Engineer: The target is an FHA domain-containing protein from Planctomycetota, possibly just one domain of it.

Target sequence: MFRLASRYVGLTAMNLRSMMPQHESFMLWVDAVGGFWVCLADEVTLGQPVCRGTVDVPILGDISSRHARIRRDGEAYLIEAIRDVHVNGRPVERVASLTDGSRVALGQSVRLAFRRPHPLSATARLDIVSHHHTQPSSDAVLLMADSCILGPDPRSHVVCRDWKQEVILYRHDGSLHCRTTGSLEIDGVCHQRHGQMTRSSHVVGNGFSLSLEEIKP

Starting minibinder: DDDDDDDDDEFNLKSDSEVIDRLVDLYFDWHDAGGDDEQFEKLIEKRDRLYARLRRRRRRRRRRR

This is the structural model for those sequences.
């Protein structure tokens, strides 16, 4: 057991992320609502885009290529300052907690709002509230834990006011799944209530549509 | 309600995926029943119990040979 744990530490988040960076993030396009950068890893770096994709969430702005790291541990979120970071107006020496409503400043001008919209899910949302953008551009970044809730409920991670039902994206046996009330089509195949997706799937249901797209760093 | 029996949940929940599936089911059951805030808090408590049990099972398996 201890020897296996040691070997898996060698294959853990750093190696697996390096081996499968394209499988850890995707764009979620929600029809008539927006586009969302989804991160599946429990640790993500934020920084200026670089040619050799070592930044998990590239933000085009006056920040370093490795500026901060956000980590999820269970329900708790921490931000590590690699460069100049402020949380709620206070400088971060090494690490600070992020809670629902935390304001994050990266360097001089990049400003983020951190949200934990739904108490049933550890998934968090980062909105860039300054004029900056991710590359590719998105309306927000979702730090996805086990599940992501979309729908008309204001506590949804993606609020879809005109939808008549809730939709949950969730992880199951190493894959992504979609659940709703009633039927849905995933890549042209009809399902009742739920089905498996890929990072390029198109999902259509009663009054909703969404698609996933792999992100190339 | 009905068979919200913790024993059945423990019997069937051996992995993270099974816990996630159960929580998704409970969320939709809550939503379909009208989305009552008091029942939502009970759902949060059940989620916390399910994850706590899963973490204990992982620690016990790690000690087994």
């Amino acid at each position: 057991m201890f020897r296996l744990a040691s070997r898996y530490v060698g294959l853990t988040a750093m190696n697996l992320r390096s081996m499968m960076p394209q499988h850890e993030s995707f764009m979620l396009w929600v029809d008539a609502v927006g586009g969302f950068w989804v991160c599946l890893a429990d640790e993500v770096t934020l920084g200026q885009p670089v040619c050799r994709g070592t930044v998990d969430v590239p933000i085009l702005g006056d920040i370093s290529s490795r500026h901060a790291r956000i980590r999820r541990d269970g329900e708790a979120y921490l931000i590590e300052a690699i460069r100049d970071v402020h949380v709620n107006g206070r400088p971060v020496e090494r690490v600070a907690s992020l809670t629902d409503g935390s304001r994050v400043a990266l360097g001089q001008s990049v400003r983020l709002a951190f949200r934990r919209p739904h108490p049933l899910s550890a998934t968090a949302r980062l909105d860039i509230v300054s004029h900056h953008h991710t590359q590719p551009s998105s309306d927000a970044v979702l730090l996805m834990a086990d599940s992501c809730i979309l729908g008309p409920d204001p506590r949804s991670h993606v609020v879809c006011r005109d939808w008549k039902q809730e939709v949950i994206l969730y992880r199951h046996d190493g894959s992504l799944h979609c659940r709703t009330t009633g039927s849905l089509e995933i890549d042209g195949v009809c399902h009742q209530r739920h089905g498996q997706m890929t990072r390029s799937s198109h999902v259509v249901g009663n009054g909703f549509s969404l698609s996933l797209e792999e992100i190339k760093p | 309600d009905d068979d919200d029996d913790d024993d059945d949940d423990e019997f069937n929940l051996k992995s993270d995926s099974e816990v996630i599936d159960r929580l998704v089911d409970l969320y939709f059951d809550w939503h379909d029943a009208g989305g009552d805030d008091e029942q939502f808090e009970k759902l949060i408590e059940k989620r916390d119990r399910l994850y706590a049990r899963l973490r204990r099972r992982r620690r016990r398996r790690r000690r087994r040979r």

How does the binder sit?

Analyst: Nothing here is measured in a lab; structures and outcomes alike are computed. Residues numbered up to 65 are the binder's, and higher ones are the target's. Helix 2 lies across the target's strands, with V24, Y27 and F28 around I168, and D25 forming a salt bridge with R179. Helix 3 sets F40, L43 and R47 against the loop carrying L120.

Engineer: The first step is Y27→F, F40→D and L43→I. All three old residues touch L120; Y27 also hydrogen-bonds to E166, and F40 reaches H118, P119 and R155. Is the variant predicted to bind worse?

Analyst: No, they're comparable, so the start remains the working design. F27 keeps its packing without the hydrogen bond, I43 still meets L120, and D40 trades packing for a salt bridge with R155. W30 now covers H118 and L120, perhaps compensating.

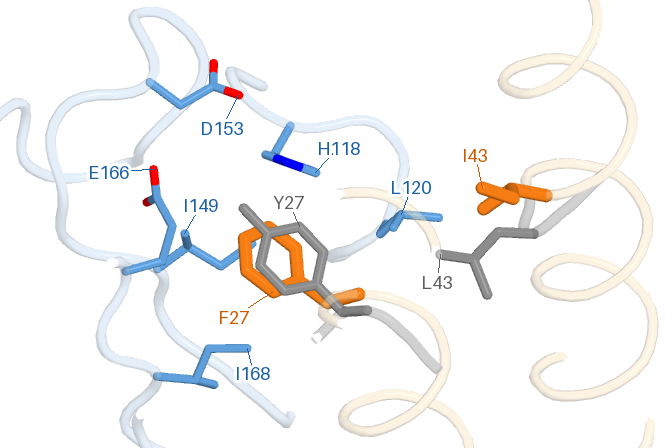
Y27→F and L43→I near target H118, L120 and E166, with old side chains gray, new ones orange and target residues blue. Here and below, any dashes link polar atoms that lie close in one sampled model; the text counts only contacts that most of the models share.

Engineer: Next come I20→L, L43→F, R47→V and R64→K. I20 rests on D146 and Y170, L43 on L120, and R47 holds E75 and the P119 backbone; R64 has no steady partner. Would dropping this variant mean missing a better binder?

Analyst: No, predicted binding declines. There is no reliable placement to inspect, but valine cannot form R47's salt bridge, which may contribute.

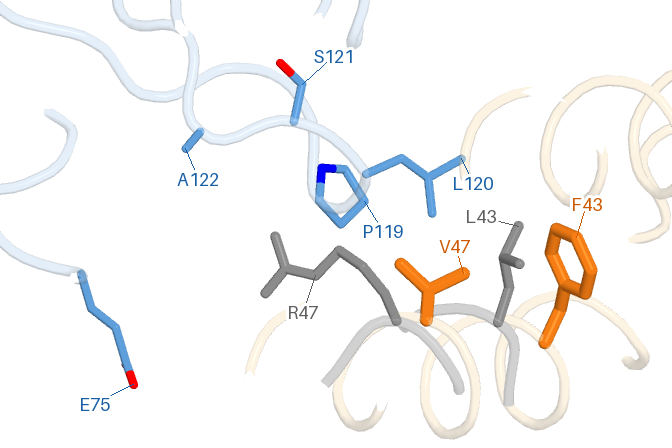
R47→V and L43→F near target E75, P119 and L120.

Engineer: Take I20→Y, F28→M, F40→L and L43→I. F28 lies against E166, I168, R179 and T180; the others sit as before. Will the target be bound less tightly?

Analyst: Yes, less tightly in the prediction, and the binder's position becomes uncertain. Reshaping hydrophobic contacts on both helices may spoil the fit, though no single change can be blamed.

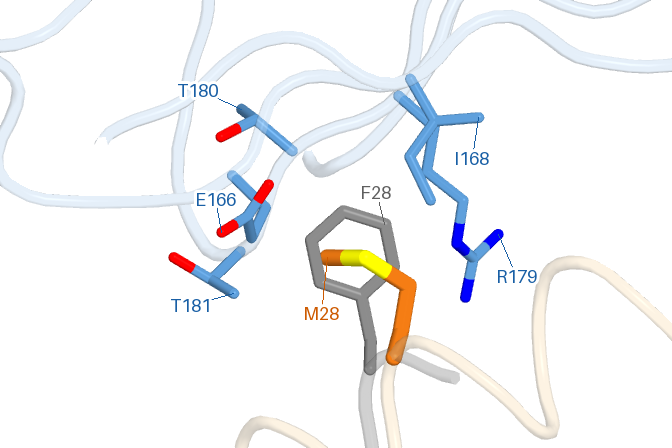
F28→M near target E166, I168 and R179.

Engineer: Do F28→L and H31→K make a weaker binder? F28 sits by I168, and H31 leans on E166.

Analyst: No, a far stronger one is predicted, and it becomes the working design. L28 keeps the old contacts and adds T181, while K31 forms salt bridges with D153 and E166. D29 also pairs with R193, and Y27 shifts its hydrogen bond to H118. A positive charge between two acids is a plausible reason, but the changes aren't separated.

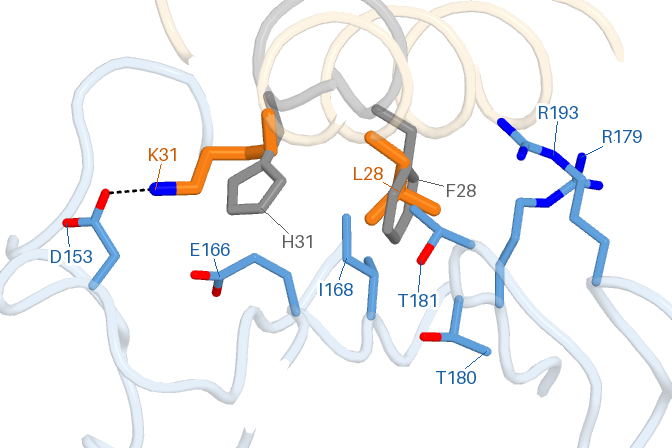
F28→L and H31→K near target D153, E166, I168 and T181.

Engineer: Now I20→L, L28→Y, I44→V and R65→L. I20 meets D146 and Y170, L28 sits by I168, I44 touches P119 and L120, and R65 is free. Is this a poorer binder?

Analyst: Yes, far poorer by prediction, with no trustworthy pose. Tyrosine's hydroxyl might fit badly at 28, but that is a guess among several changes.

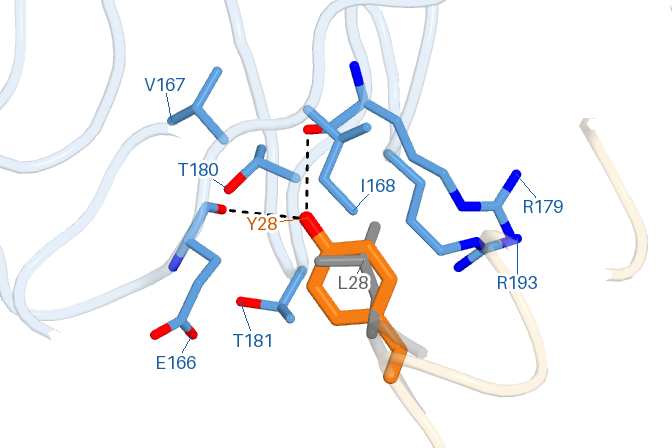
L28→Y near target E166, I168 and R179.

Engineer: Would I20→K, D25→Q and Y27→K loosen the grip? I20 packs on Y170, D25 pairs with R179 and R193, and Y27 nestles among L120, I149 and I168.

Analyst: Yes, the modelled grip loosens greatly, and no clear arrangement emerges. Putting charges at packing positions while removing an acid beside arginines is probably costly.

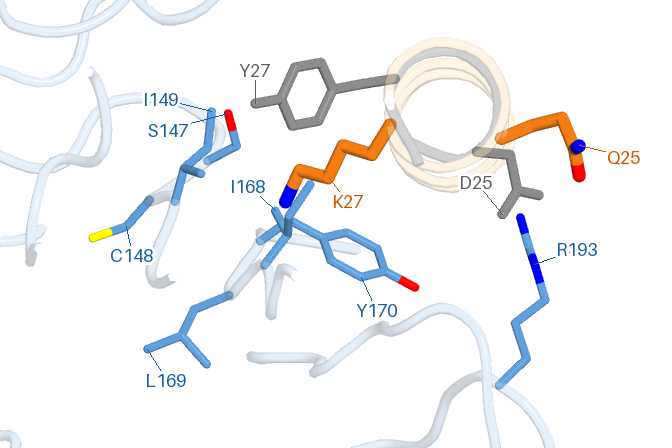
Y27→K and D25→Q, laid onto the earlier design's pose, near target I149, I168 and R193.

Engineer: Is I20→L with D29→L worse than the working design? I20 touches D146 and Y170, and D29 pairs with R193.

Analyst: Yes, it is predicted to be worse. L20 keeps both neighbours, but L29 has no lasting contact. The lost salt bridge may matter, as may leucine's different branching at 20.

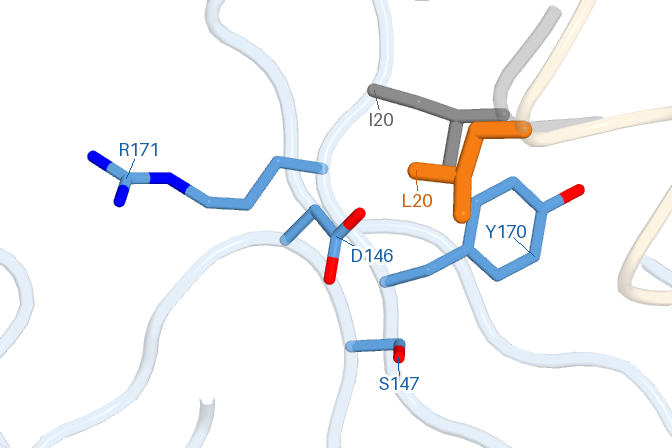
I20→L near target D146 and Y170.

Engineer: Consider N12→E, S17→N and R62→A. S17 touches H172 and hydrogen-bonds to D173; N12 and R62 have little or no contact. Would I miss a better binder by skipping it?

Analyst: No, computed binding falls. N17 preserves those hydrogen bonds and the other two stay off the target, so the contacts don't explain it.

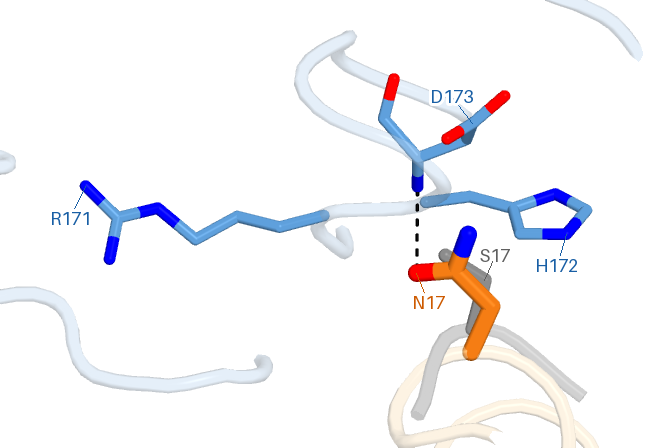
S17→N near target H172 and D173.

Engineer: Is the target held less tightly after D32→G, I44→L and R58→F? D32 grazes T181, I44 rests on P119 and L120, and R58 pairs with D146.

Analyst: Yes, much less tightly, as modelled. L44 keeps its contacts, but F58 loses the salt bridge and F40 leaves R155. Glycine may also destabilize helix 2.

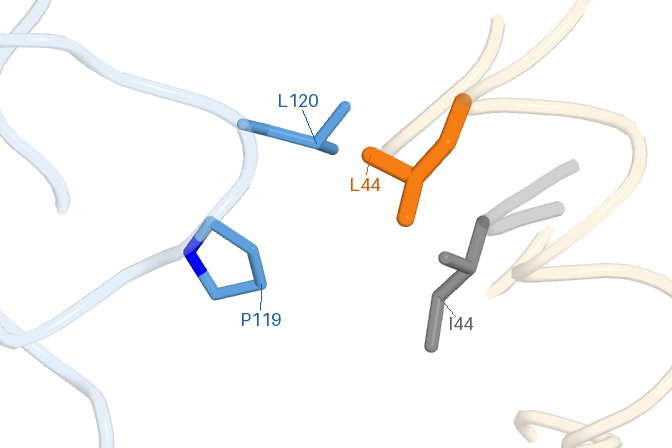
I44→L near target P119 and L120.

Engineer: Do D21→E, L43→V and R47→Q weaken the binder? D21 hydrogen-bonds to H172, L43 touches L120, and R47 holds E75 and the L120 backbone.

Analyst: Yes, predicted binding is far weaker, without a dependable pose. Neutral glutamine and shorter valine could both loosen helix 3's hold.

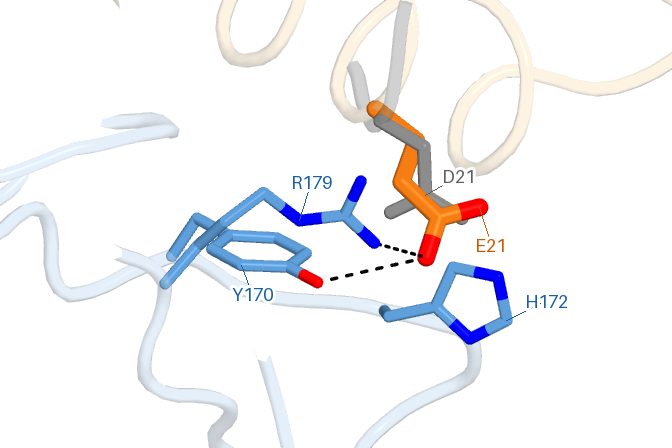
D21→E near target Y170, H172 and R179.

Engineer: What about Y27→H, F40→Y and R65→N? Y27 and F40 both contact H118 and L120, while R65 has no partner. A poorer binder?

Analyst: Yes, a much poorer one is expected, and its placement is unresolved. Both rings become more polar, which may hurt around L120, although D40 was tolerated in different company.

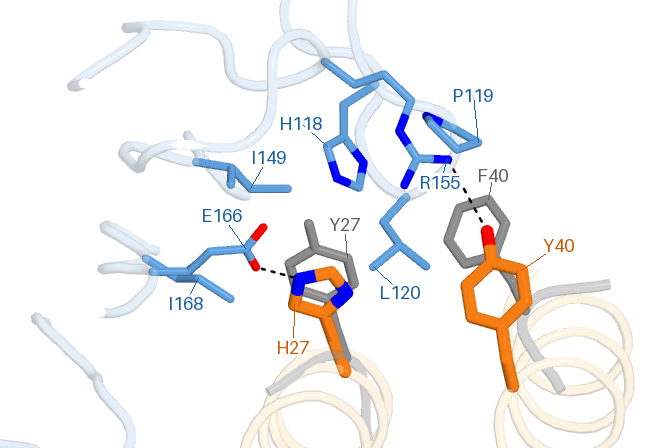
Y27→H and F40→Y near target H118, L120 and I168.

Engineer: Then there are D4→A, D9→A, N12→I and R59→A, none at a position steadily touching the target. Would the binder lose grip?

Analyst: No, its predicted grip tightens, and this becomes the working design. The new residues make no steady contacts either. Alanine favors helices, so the effect could be indirect.

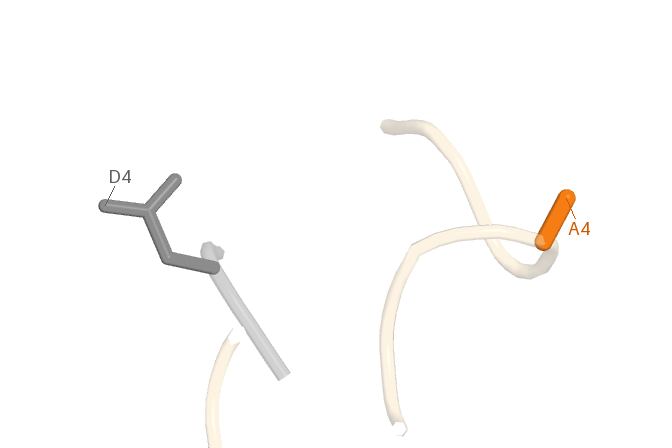
D4→A, with the old binder laid onto the new pose and no target residue close enough to draw.

Engineer: Is K31→R with F40→W worse at binding? K31 bridges D153 and E166, and F40 covers H118, P119, L120 and R155.

Analyst: Yes, worse in the prediction. R31 retains both salt bridges, while W40 loses H118. The bulkier ring may sit less well, though arginine could share the blame.

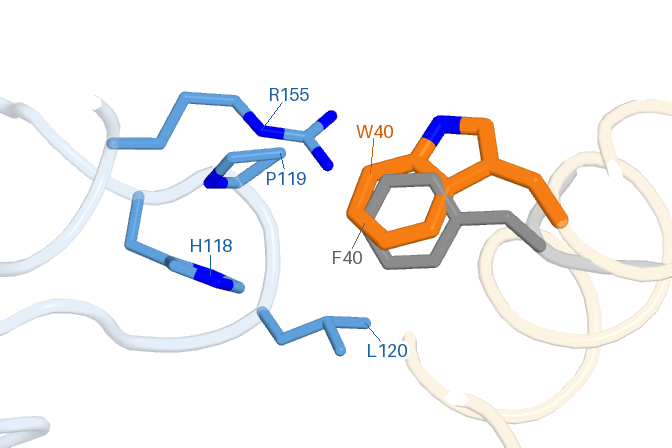
F40→W near target H118, P119, L120 and R155.

Engineer: I'm tempted to drop D21→E, I44→T and R47→Q. D21 now engages H172 and R179, I44 touches P119 and L120, and R47 holds E75 and L120. Would I miss a better binder?

Analyst: No, predicted binding declines. E21 adds contacts with Y170, but T44 loses its packing and Q47 loses both salt bridge and backbone hydrogen bond. Helix 3's losses probably outweigh the gain.

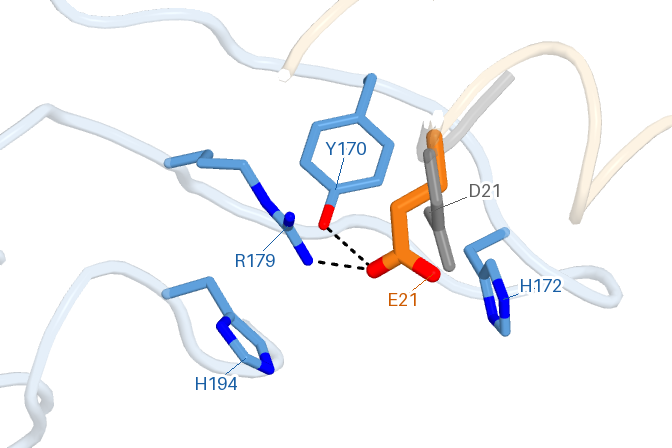
D21→E near target Y170, H172 and R179.

Engineer: Will L13→Q, S17→N and V24→I leave the target less tightly bound? L13 is free, S17 meets H172 and D173, and V24 sits on I168, Y170 and R179.

Analyst: No, more tightly by prediction, so all three enter the working design. I24 keeps the same neighbours, and its extra carbon may fill that space better. N17 loses a backbone hydrogen bond, and I20 leaves Y170. Since N17 also appeared in a losing step, its contribution is unclear.

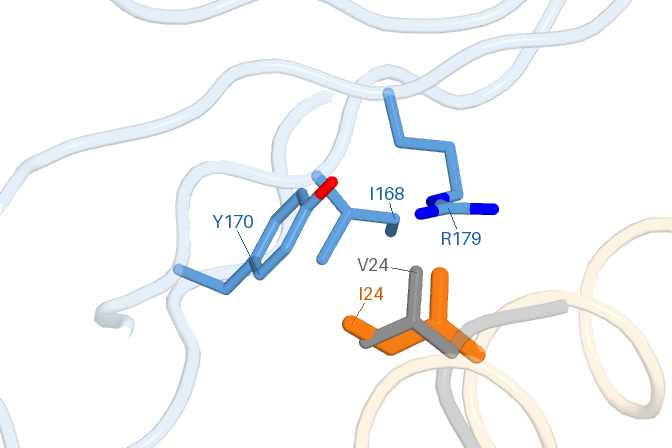
V24→I near target I168, Y170 and R179.

Engineer: Do I20→V, L28→E and R47→K make it weaker? I20 touches D146, L28 packs from E166 and I168 across to T181, and R47 holds E75 and L120.

Analyst: Yes, far weaker in the model. V20 keeps D146 and K47 still pairs with E75. E28 gains salt bridges with R179 and R193 but abandons most of its packing, suggesting that charge pairs cannot replace hydrophobic cover here.

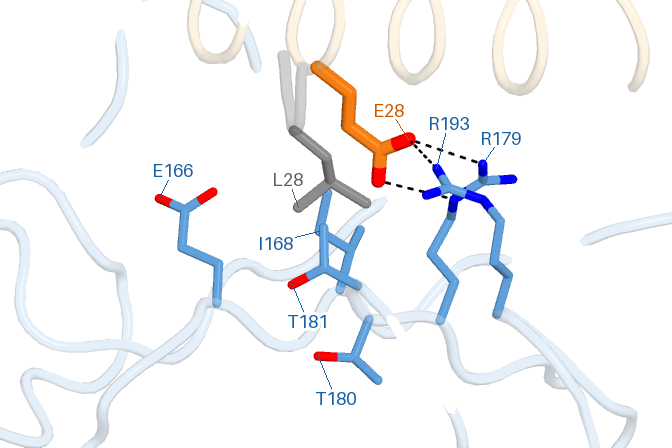
L28→E near target I168, R179 and R193.

Engineer: Is L28→F with D37→E and Y51→M a poorer binder? L28 sits as before, D37 has no steady partner, and Y51 hydrogen-bonds to D146.

Analyst: No, it is predicted to be better and becomes the working design. F28 keeps leucine's neighbours, M51 only brushes E75 and D146, and the longer E37 reaches R155. That new salt bridge may help. Phenylalanine's return also hints that K31 drove the earlier gain.

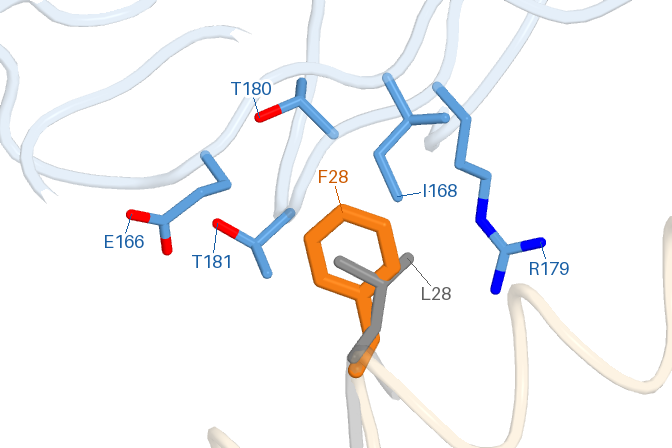
L28→F, with the old binder laid onto the new pose, near target I168, R179 and T181.

Engineer: Would I20→T, L23→T and R62→A cost it grip? I20 rests on D146; the others have no steady contacts.

Analyst: Yes, the computed grip loosens. T20 gains a hydrogen bond to D146, but F28 leaves E166 and I44 leaves L120. Threonine is a poor helix former, so helix 2 may be disturbed.

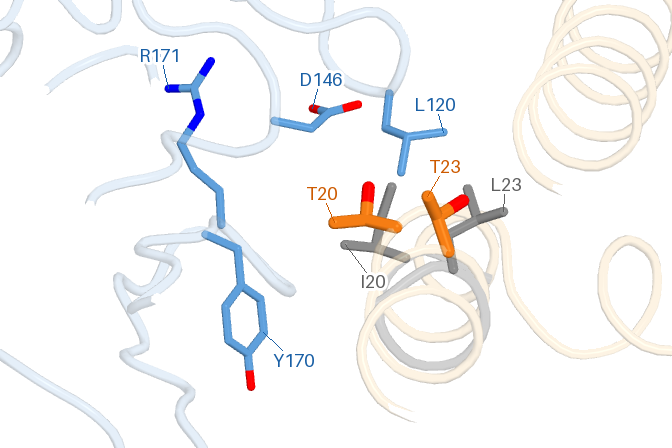
I20→T and L23→T near target L120, D146 and Y170.

Engineer: Which design is best overall?

Analyst: The one completed by L28→F, D37→E and Y51→M. Its modelled interface is confident, and it is predicted to bind far better than the start.

Final sequence: DDDADDDDAEFIQKSDNEVIDRLIDLYFDWKDAGGDEEQFEKLIEKRDRLMARLRRRRARRRRRR

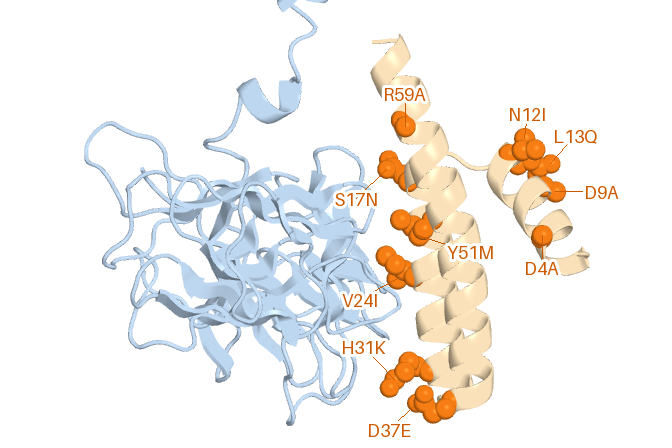
The whole final complex, with the target pale blue, the binder pale orange and side chains that differ from the start as orange spheres.

Engineer: What does this target want from a binder?

Analyst: The predictions favor a hydrophobic centre ringed by matched charges. Around I168, that means isoleucine at 24, tyrosine or phenylalanine at 27, and leucine or phenylalanine at 28. F40, L43 and I44 cover L120, while N17 and D21 hydrogen-bond to D173 and H172. Positive K31, R47 and R58 face E166, E75 and D146; negative D25 and E37 face R179 and R155.

They disfavor charges at 27 or 28, larger rings at 40, and replacing I20 or R47. Those changes always came with others, so treat them as warnings, and don't assume an extra salt bridge repays lost packing.